A protein surface that mixes oily side chains with charged ones poses a chemical problem: a binder must cover the oily patches without cutting polar groups off from water and leaving them unpaired. The site here, built from helices and loops, is such a surface. It belongs to a mycothiol-dependent enzyme of the maleylpyruvate isomerase family from Glutamicibacter, and the binder is an 82-residue minibinder. Every structure and outcome below is a computational prediction, and none comes from an assay.

Target sequence: MSETDFYAAGRYLQNQMARLGPENLGQQSGCEHWDEQQLVNHVAQVATAIGDTAGGQRFSVSEHAETIASTPAEASASVQRALELLASGPLRAMSSIEFTAHAWDIGIGLDPDHRIPGELAESILVLARKMLTDDSRGSHFAPRQQAHHGASASEQLIAFLGRLPKTTAANP

Starting binder: MNFLDLLAYMLLGAFAGEDADLTDEERIEKRYKFTMKLNLDKSTVRAVKRRAKRIYKESGGSPNAKLFIEALKKAEKELEKQ

Predicted structure:
């Protein structure tokens, strides 16, 4: 995984969070269970936990991170700190995917035509396929789906990530 | 999708296609060592373990998920010593 992918994913996420304020934080995000505020809360906690590992802290994230209030500015600062401090290892690769996916979740909530920047989407798709290997071929996730012919890298990546089980789907 | 769900599935994927010559004990030890390198705290290990148990149940008894649950129990026990 290239170091440029990690930084690009984090910057993409920061760019989307910069679009958020009181007027749109209550809107549905691309993450089915969360509005934009809850998504920002989650990002802040994950990014803080990632950055804290550079100081020797154990990685710690609450299962209820989306309930721990944060502002978009605070979440963005936490992402910036994580980008500056995280050296290497599997958390960097996981963070690249996480940051990209949630940046898209913010963006699609604001604009139904939002897409992941193409070069980033291509890089993250390669990474995601390596990390979610043959064991994910429909036996543990949703049935295998192929993107339509001519699908952009963004569409392919989002389709691929939608194969992750929805373990916290809201009960109506 | 929260990060803990992603973490559980990525960890399971890391051992997919593993060499068939290993014993169950060797497989558990590999998963345990990898888990400990992530430097997770005890509560996070427990949260990932709950997700692995759910995956095991939903998969109809995935052997990989079972081995990973045993590795997470070992990691949890080790972290209680610290």

Each round makes its swaps in the current lead, the best binder so far, and is judged against it.

Q: If we change leucine 4 to lysine and alanine 16 to tyrosine, should we expect the binder to improve?

A: No, expect a steep decline. In the starting binder, Leu4 of the first helix rests against the target's Glu63, while Ala16, in a loop, grazes the target's Thr133 and Asp135. The variant cannot be placed reliably on the target, so its contacts are unknown and neither swap can be singled out.

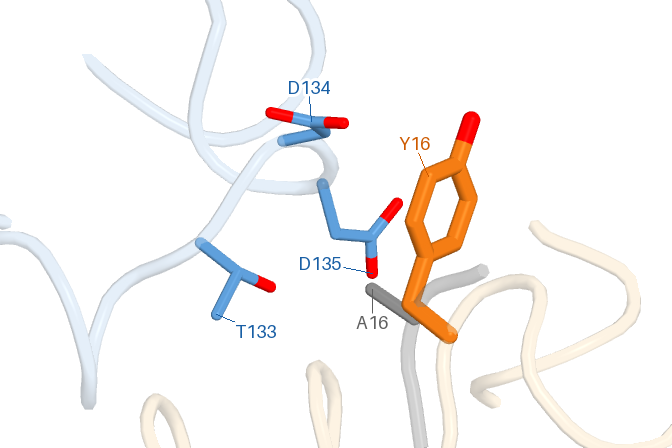
Alanine 16 to tyrosine, overlaid on the earlier pose, with the old side chain gray, the new one orange and the target's Thr133, Asp134 and Asp135 blue. Each close-up shows one of several predicted models, with close polar atoms joined by dashes; some don't hold up in repeat predictions, and the text doesn't count them.

Q: Is the interaction likely to be reinforced by changing leucine 4 to glutamate and leucine 40 to arginine?

A: No, it is likely to be badly undermined. The binder's Leu4 lies against the target's Glu63, and its loop residue Leu40 against the target's Phe59. No dependable pose emerges afterward. Putting an acid beside an acid, or a charge in a hydrophobic contact, could each be costly.

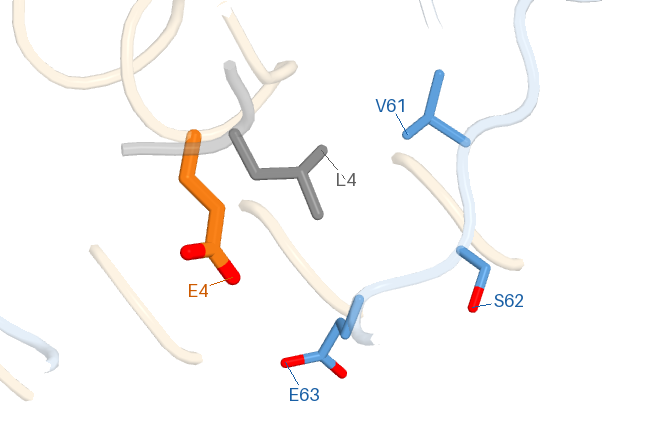
Leucine 4 to glutamate, overlaid on the earlier pose beside the target's Val61, Ser62 and Glu63.

Q: Is predicted binding diminished by changing leucine 7 to phenylalanine and leucine 79 to lysine?

A: Yes, greatly. The binder's Leu7 meets the target's Met94, while Leu79, in the fourth helix, only brushes the target's Arg58. The ring may crowd the methionine and the lysine may repel the arginine, but the variant's placement is too uncertain to tell.

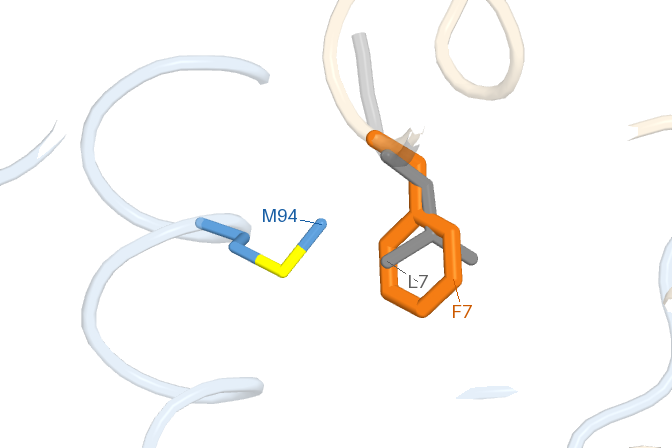
Leucine 7 to phenylalanine, with the target's Met94.

Q: Is a variant changing tyrosine 9 to methionine and leucine 79 to aspartate likely to gain or lose affinity?

A: Likely neither; affinity probably holds. Position 9, in the first helix, trades the target's Phe141 and Pro165 for its Leu132. The new Asp79 forms a salt bridge with the target's Arg58, but the binder's Asn39 and Gln82 lose their hydrogen bonds to that arginine, so gains and losses may cancel.

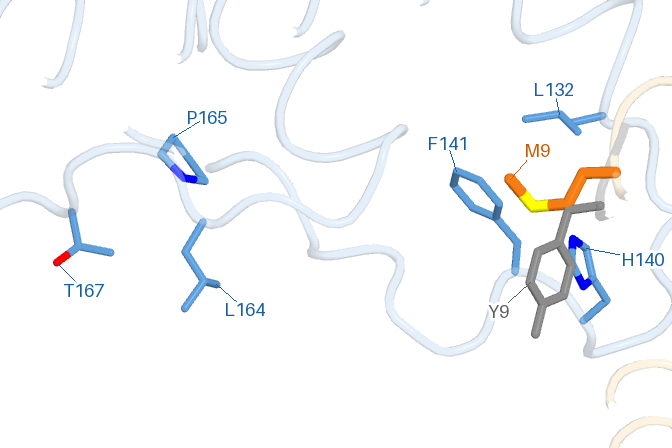
Tyrosine 9 to methionine, with the target's Leu132, Phe141 and Pro165.

Q: Should we expect improvement if we change leucine 40 to isoleucine and leucine 79 to glutamate?

A: No, expect a large decline, leaving the starting binder as the current lead. Isoleucine branches closer to the backbone than leucine and may fit poorly against the target's Phe59, while glutamate brings charge near the target's Arg58. Without a trustworthy pose, the cause stays open.

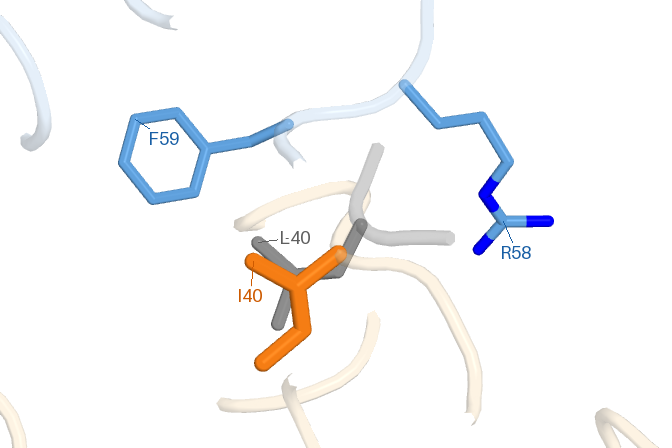
Leucine 40 to isoleucine, with the target's Arg58 and Phe59.

Q: Are the swaps tyrosine 9 to alanine and glutamine 82 to glutamate likely to reinforce the interaction?

A: Yes, reinforcement is predicted, and both are carried forward. Ala9 still touches the target's Phe141 and adds a backbone hydrogen bond to its Ser136, while the binder's Glu58 reaches the backbone of the target's Ser139. A smaller side chain may let this target loop settle closer. At the binder's tail, Glu82 turns a hydrogen bond with the target's Arg58 into a salt bridge. Either swap could supply the gain.

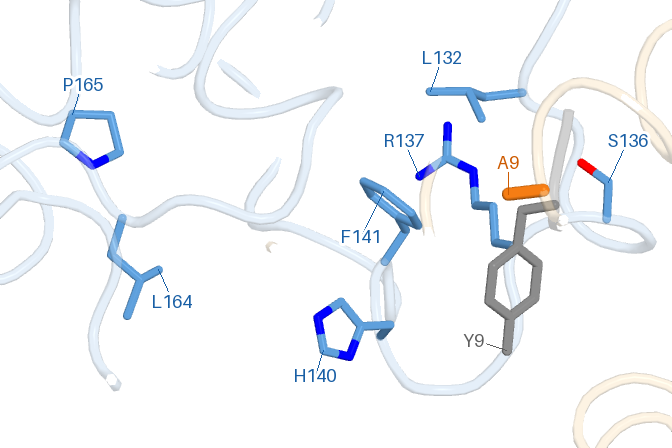
Tyrosine 9 to alanine, with the target's Ser136, Phe141 and Pro165.

Q: Is modelled binding diminished by changing asparagine 64 to tyrosine and glutamate 82 to glutamine?

A: Yes, it is diminished. Gln82 makes a hydrogen bond to the target's Arg58 in place of the salt bridge. In the fourth helix, Asn64 skims the target's Asp135, whereas tyrosine finds no lasting partner. The result fits a useful charge at position 82 without isolating it.

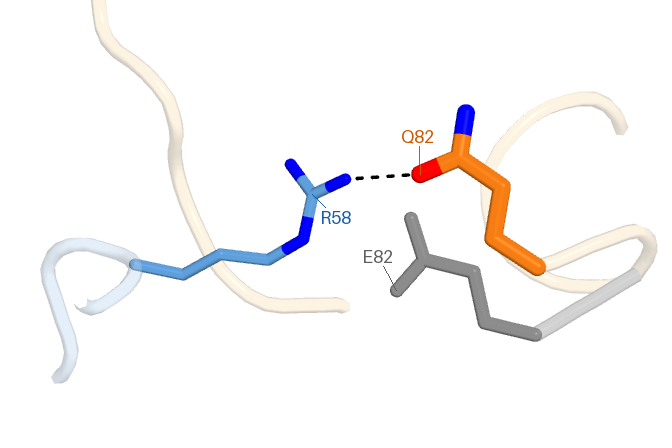
Glutamate 82 to glutamine, with the target's Arg58.

Q: Would changing phenylalanine 34 to tryptophan and asparagine 39 to glutamine raise or lower affinity?

A: Neither is predicted, and the current lead stays. Either ring at position 34, in the second helix, leans on the target's Pro90. Gln39 gives up asparagine's contacts with the target's Gln57 and Arg58 but keeps the backbone pairing with its Phe59, which may be the more important link.

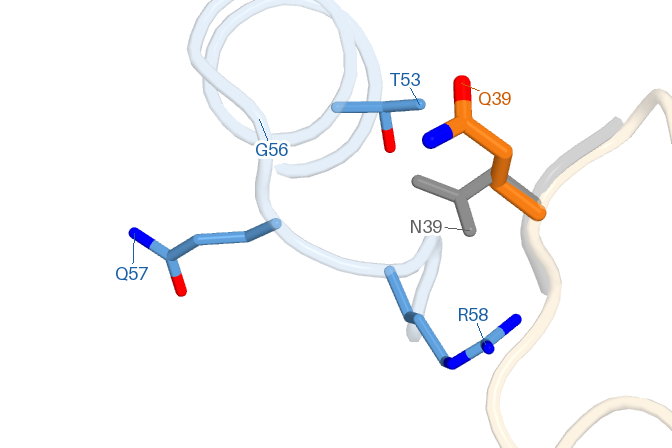
Asparagine 39 to glutamine, with the target's Gly56, Gln57 and Arg58.

Q: If we introduce leucine 4 to tryptophan and leucine 38 to serine, should the binder improve?

A: No, expect a decline. Trp4 reaches the target's Val61 as well as Glu63, and Ser38 still touches the target's Pro90, but the binder's Thr44 loses its hydrogen bond to that valine's backbone. The bulky ring may disturb the target loop, or serine may cover proline less well than leucine does.

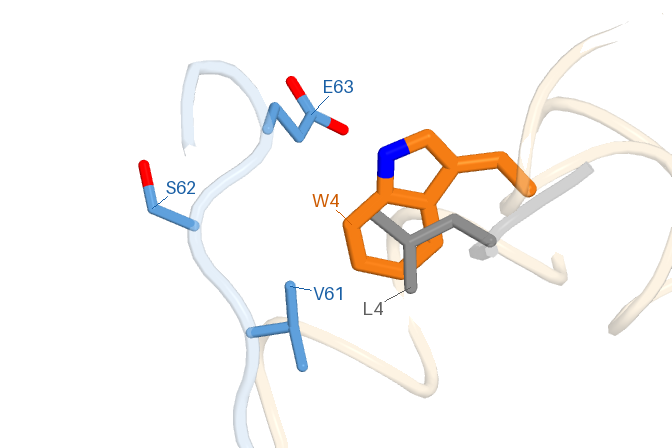
Leucine 4 to tryptophan, with the target's Val61, Ser62 and Glu63.

Q: Is the interaction likely to be strengthened by alanine 9 to glutamine and glutamate 82 to aspartate?

A: No, it is likely weakened. Gln9 keeps the backbone bond to the target's Ser136 and touches its Leu132 and Arg137, but leaves its Phe141. The binder's Met10 also loses the target's Ile97. Since Asp82 preserves the salt bridge, bulk at position 9 is a reasonable suspect, though the shorter acid may contribute.

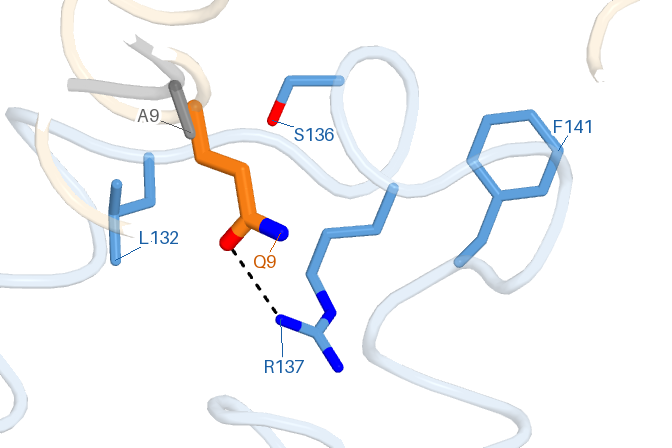
Alanine 9 to glutamine, with the target's Leu132, Ser136, Arg137 and Phe141.

Q: Does predicted binding fall when we change leucine 12 to isoleucine and threonine 44 to valine?

A: No; it is predicted to rise, and both swaps join the current lead. Ile12 touches the target's Ser136 as leucine does. In the third helix, Val44 exchanges threonine's hydrogen bonds to the backbone of the target's Phe59 and Val61 for packing against its Phe59 and Ser60. The binder's Leu4 gains the target's Val61, and its Arg54 the target's His140. Valine resembles threonine with a methyl replacing the hydroxyl, so this spot may prefer a nonpolar surface, although that swap is not tested alone.

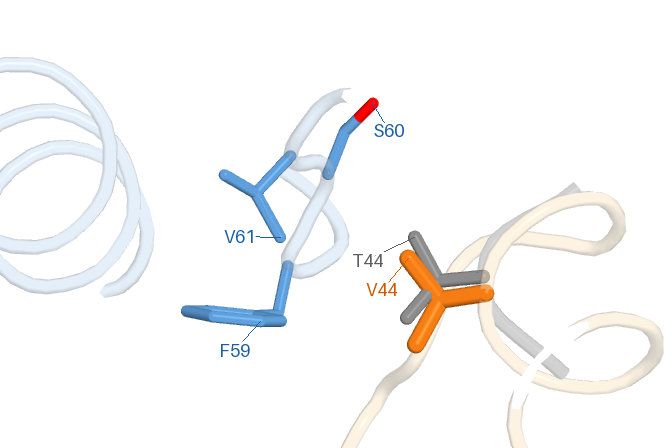
Threonine 44 to valine, with the target's Phe59, Ser60 and Val61.

Q: Is affinity likely to be gained or lost with leucine 6 to phenylalanine and aspartate 41 to serine?

A: Likely neither, so these swaps are left behind. Phe6 keeps leucine's contacts with the target's Ile97, Glu98 and Phe141, though not Leu132. Ser41 drops the contact with the target's Arg58 and the hydrogen bond to its Ser60, but keeps the backbone pairing with its Phe59 and adds a hydrogen bond there, which may compensate.

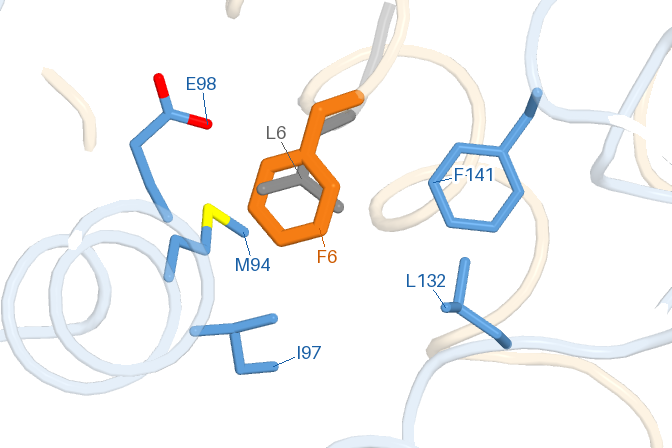
Leucine 6 to phenylalanine, with the target's Ile97, Glu98, Leu132 and Phe141.

Q: If we change asparagine 2 to histidine and phenylalanine 68 to methionine, should we expect a better binder?

A: Yes, improvement is expected, and both swaps are kept. Just before the first helix, His2 retains asparagine's hydrogen bond to the backbone of the target's Glu63, adds one to the backbone of the target's Ser62, and nestles against its His42 and Glu63. Histidine's ability to both pack and hydrogen-bond plausibly helps. Position 68 has no stable target contact before or after, but could act through the binder's fold.

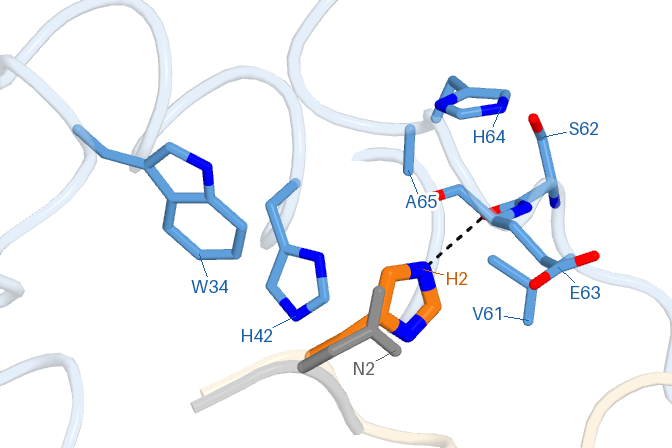
Asparagine 2 to histidine, with the target's His42, Ser62 and Glu63.

Q: Are histidine 2 to glutamate and leucine 7 to lysine likely to reinforce the interaction?

A: No, they are predicted to undermine it severely. Glu2 holds none of histidine's contacts. Lys7 forms a salt bridge with the target's Glu98, but binder positions 3, 6 and 7 all let go of the target's Met94. A new charge pair seems a poor exchange for that hydrophobic packing and the histidine's grip.

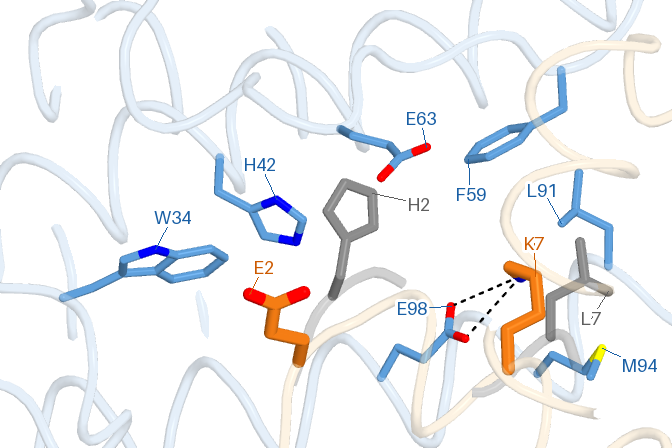
Histidine 2 to glutamate and leucine 7 to lysine, with the target's His42, Glu63, Met94 and Glu98.

Q: Is computed binding diminished by aspartate 41 to glutamate and alanine 47 to arginine?

A: Yes, it drops. Glu41 keeps its bonds to the target's Phe59 and Ser60 but leaves its Arg58. Where Ala47 of the third helix simply touches the target's Glu63, arginine adds a salt bridge and bonds to the backbone of the target's Val61. However, the binder's His2 loses much of its hold, perhaps because arginine competes for the same loop.

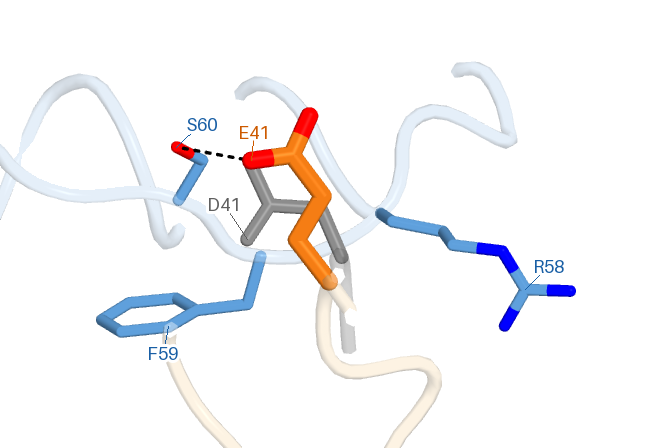
Aspartate 41 to glutamate, with the target's Arg58, Phe59 and Ser60.

Q: Is a variant with leucine 4 to tryptophan and serine 62 to asparagine likely to gain or lose affinity?

A: It is likely to lose affinity. Trp4 spreads from the target's Val61 onto its Glu63, while the binder's His2 stops packing against that glutamate and the target's His42. In a binder loop, Asn62 bonds to the backbone of the target's Asp135 but lacks serine's packing there. Both variants with Trp4 decline, which suggests crowding, though each carries another swap.

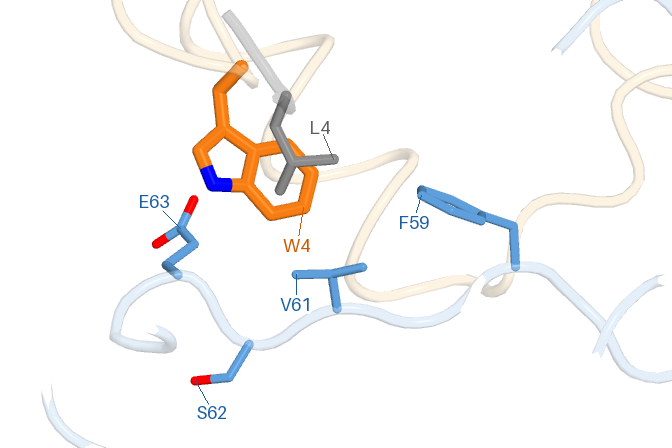
Leucine 4 to tryptophan, with the target's Phe59, Val61 and Glu63.

Q: Should we expect improvement from methionine 10 to leucine and serine 59 to histidine?

A: No, expect a decline. Leu10 keeps the target's Met94 and Met131 and adds its Ile97 and Leu132. His59 presses on the target's Asp135, which serine only grazes, and bonds to the backbone of its Asp134 and Arg137. Despite some losses at the binder's His2 and Ser62, the contacts do not clearly explain the result.

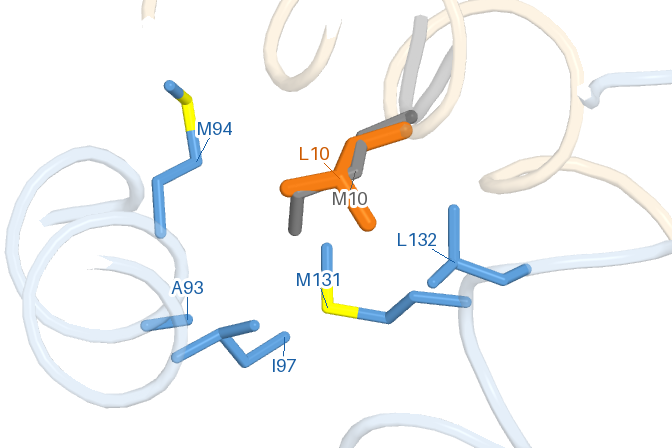
Methionine 10 to leucine, with the target's Met94, Ile97, Met131 and Leu132.

Q: Is the interaction likely to be reinforced by histidine 2 to tyrosine and glycine 13 to histidine?

A: No, it is likely undermined. Tyr2 abandons the target's His42, Ser62 and Glu63 for its His102. His13 adds packing on the target's Met131, Leu132 and Thr133 and a bond to its Lys130 backbone, where glycine makes little contact. These additions may fail to repay the loss at position 2.

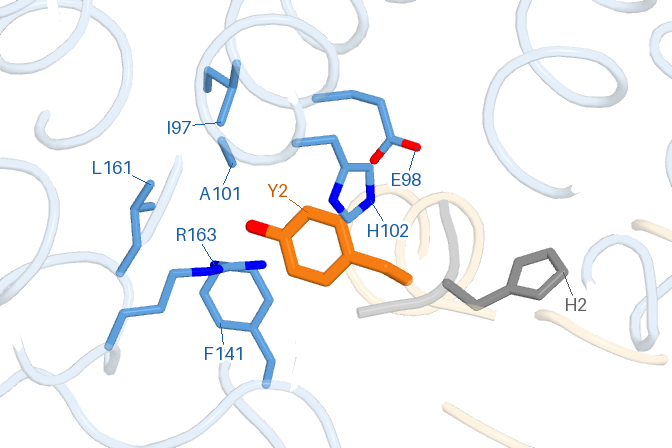
Histidine 2 to tyrosine, with the target's Glu98, Ala101 and His102.

The best design overall comes from round 13 and is predicted to bind far better than the start. It carries asparagine 2 to histidine, tyrosine 9 to alanine, leucine 12 to isoleucine, threonine 44 to valine, phenylalanine 68 to methionine and glutamine 82 to glutamate.

Final binder: MHFLDLLAAMLIGAFAGEDADLTDEERIEKRYKFTMKLNLDKSVVRAVKRRAKRIYKESGGSPNAKLMIEALKKAEKELEKE

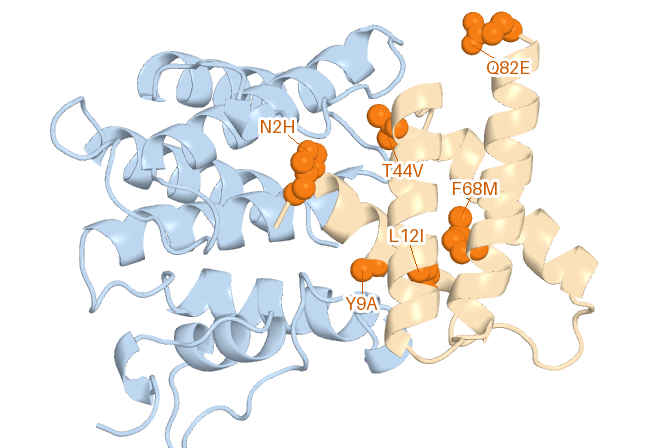
The final complex, with the target pale blue, the binder pale orange and side chains that differ from the start as orange spheres.

Against this target, the predictions favor a hydrophobic face on the binder's first helix, with Phe3, Leu6, Leu7 and Met10 gathered around the target's Met94. Phenylalanine also appears tolerated at position 6. Beside that face, they favor histidine at position 2, against the target's His42 and Glu63, leucine at position 4, and a small residue at position 9, near the target's Ser136 and Phe141.

Around the target's Phe59, the favored binder pairs backbones through positions 39 and 41 and supplies nonpolar packing from Leu40 and Val44. Complementary charges complete the interface: the binder's Arg50 and Arg51 meet the target's Glu63, and its Glu82 meets the target's Arg58.

Because the swaps come in pairs, each preference remains an inference. With that caution, the predictions argue against charge or a large ring at positions 4 and 7, replacing Leu40, and displacing His2, even when the change brings new contacts elsewhere.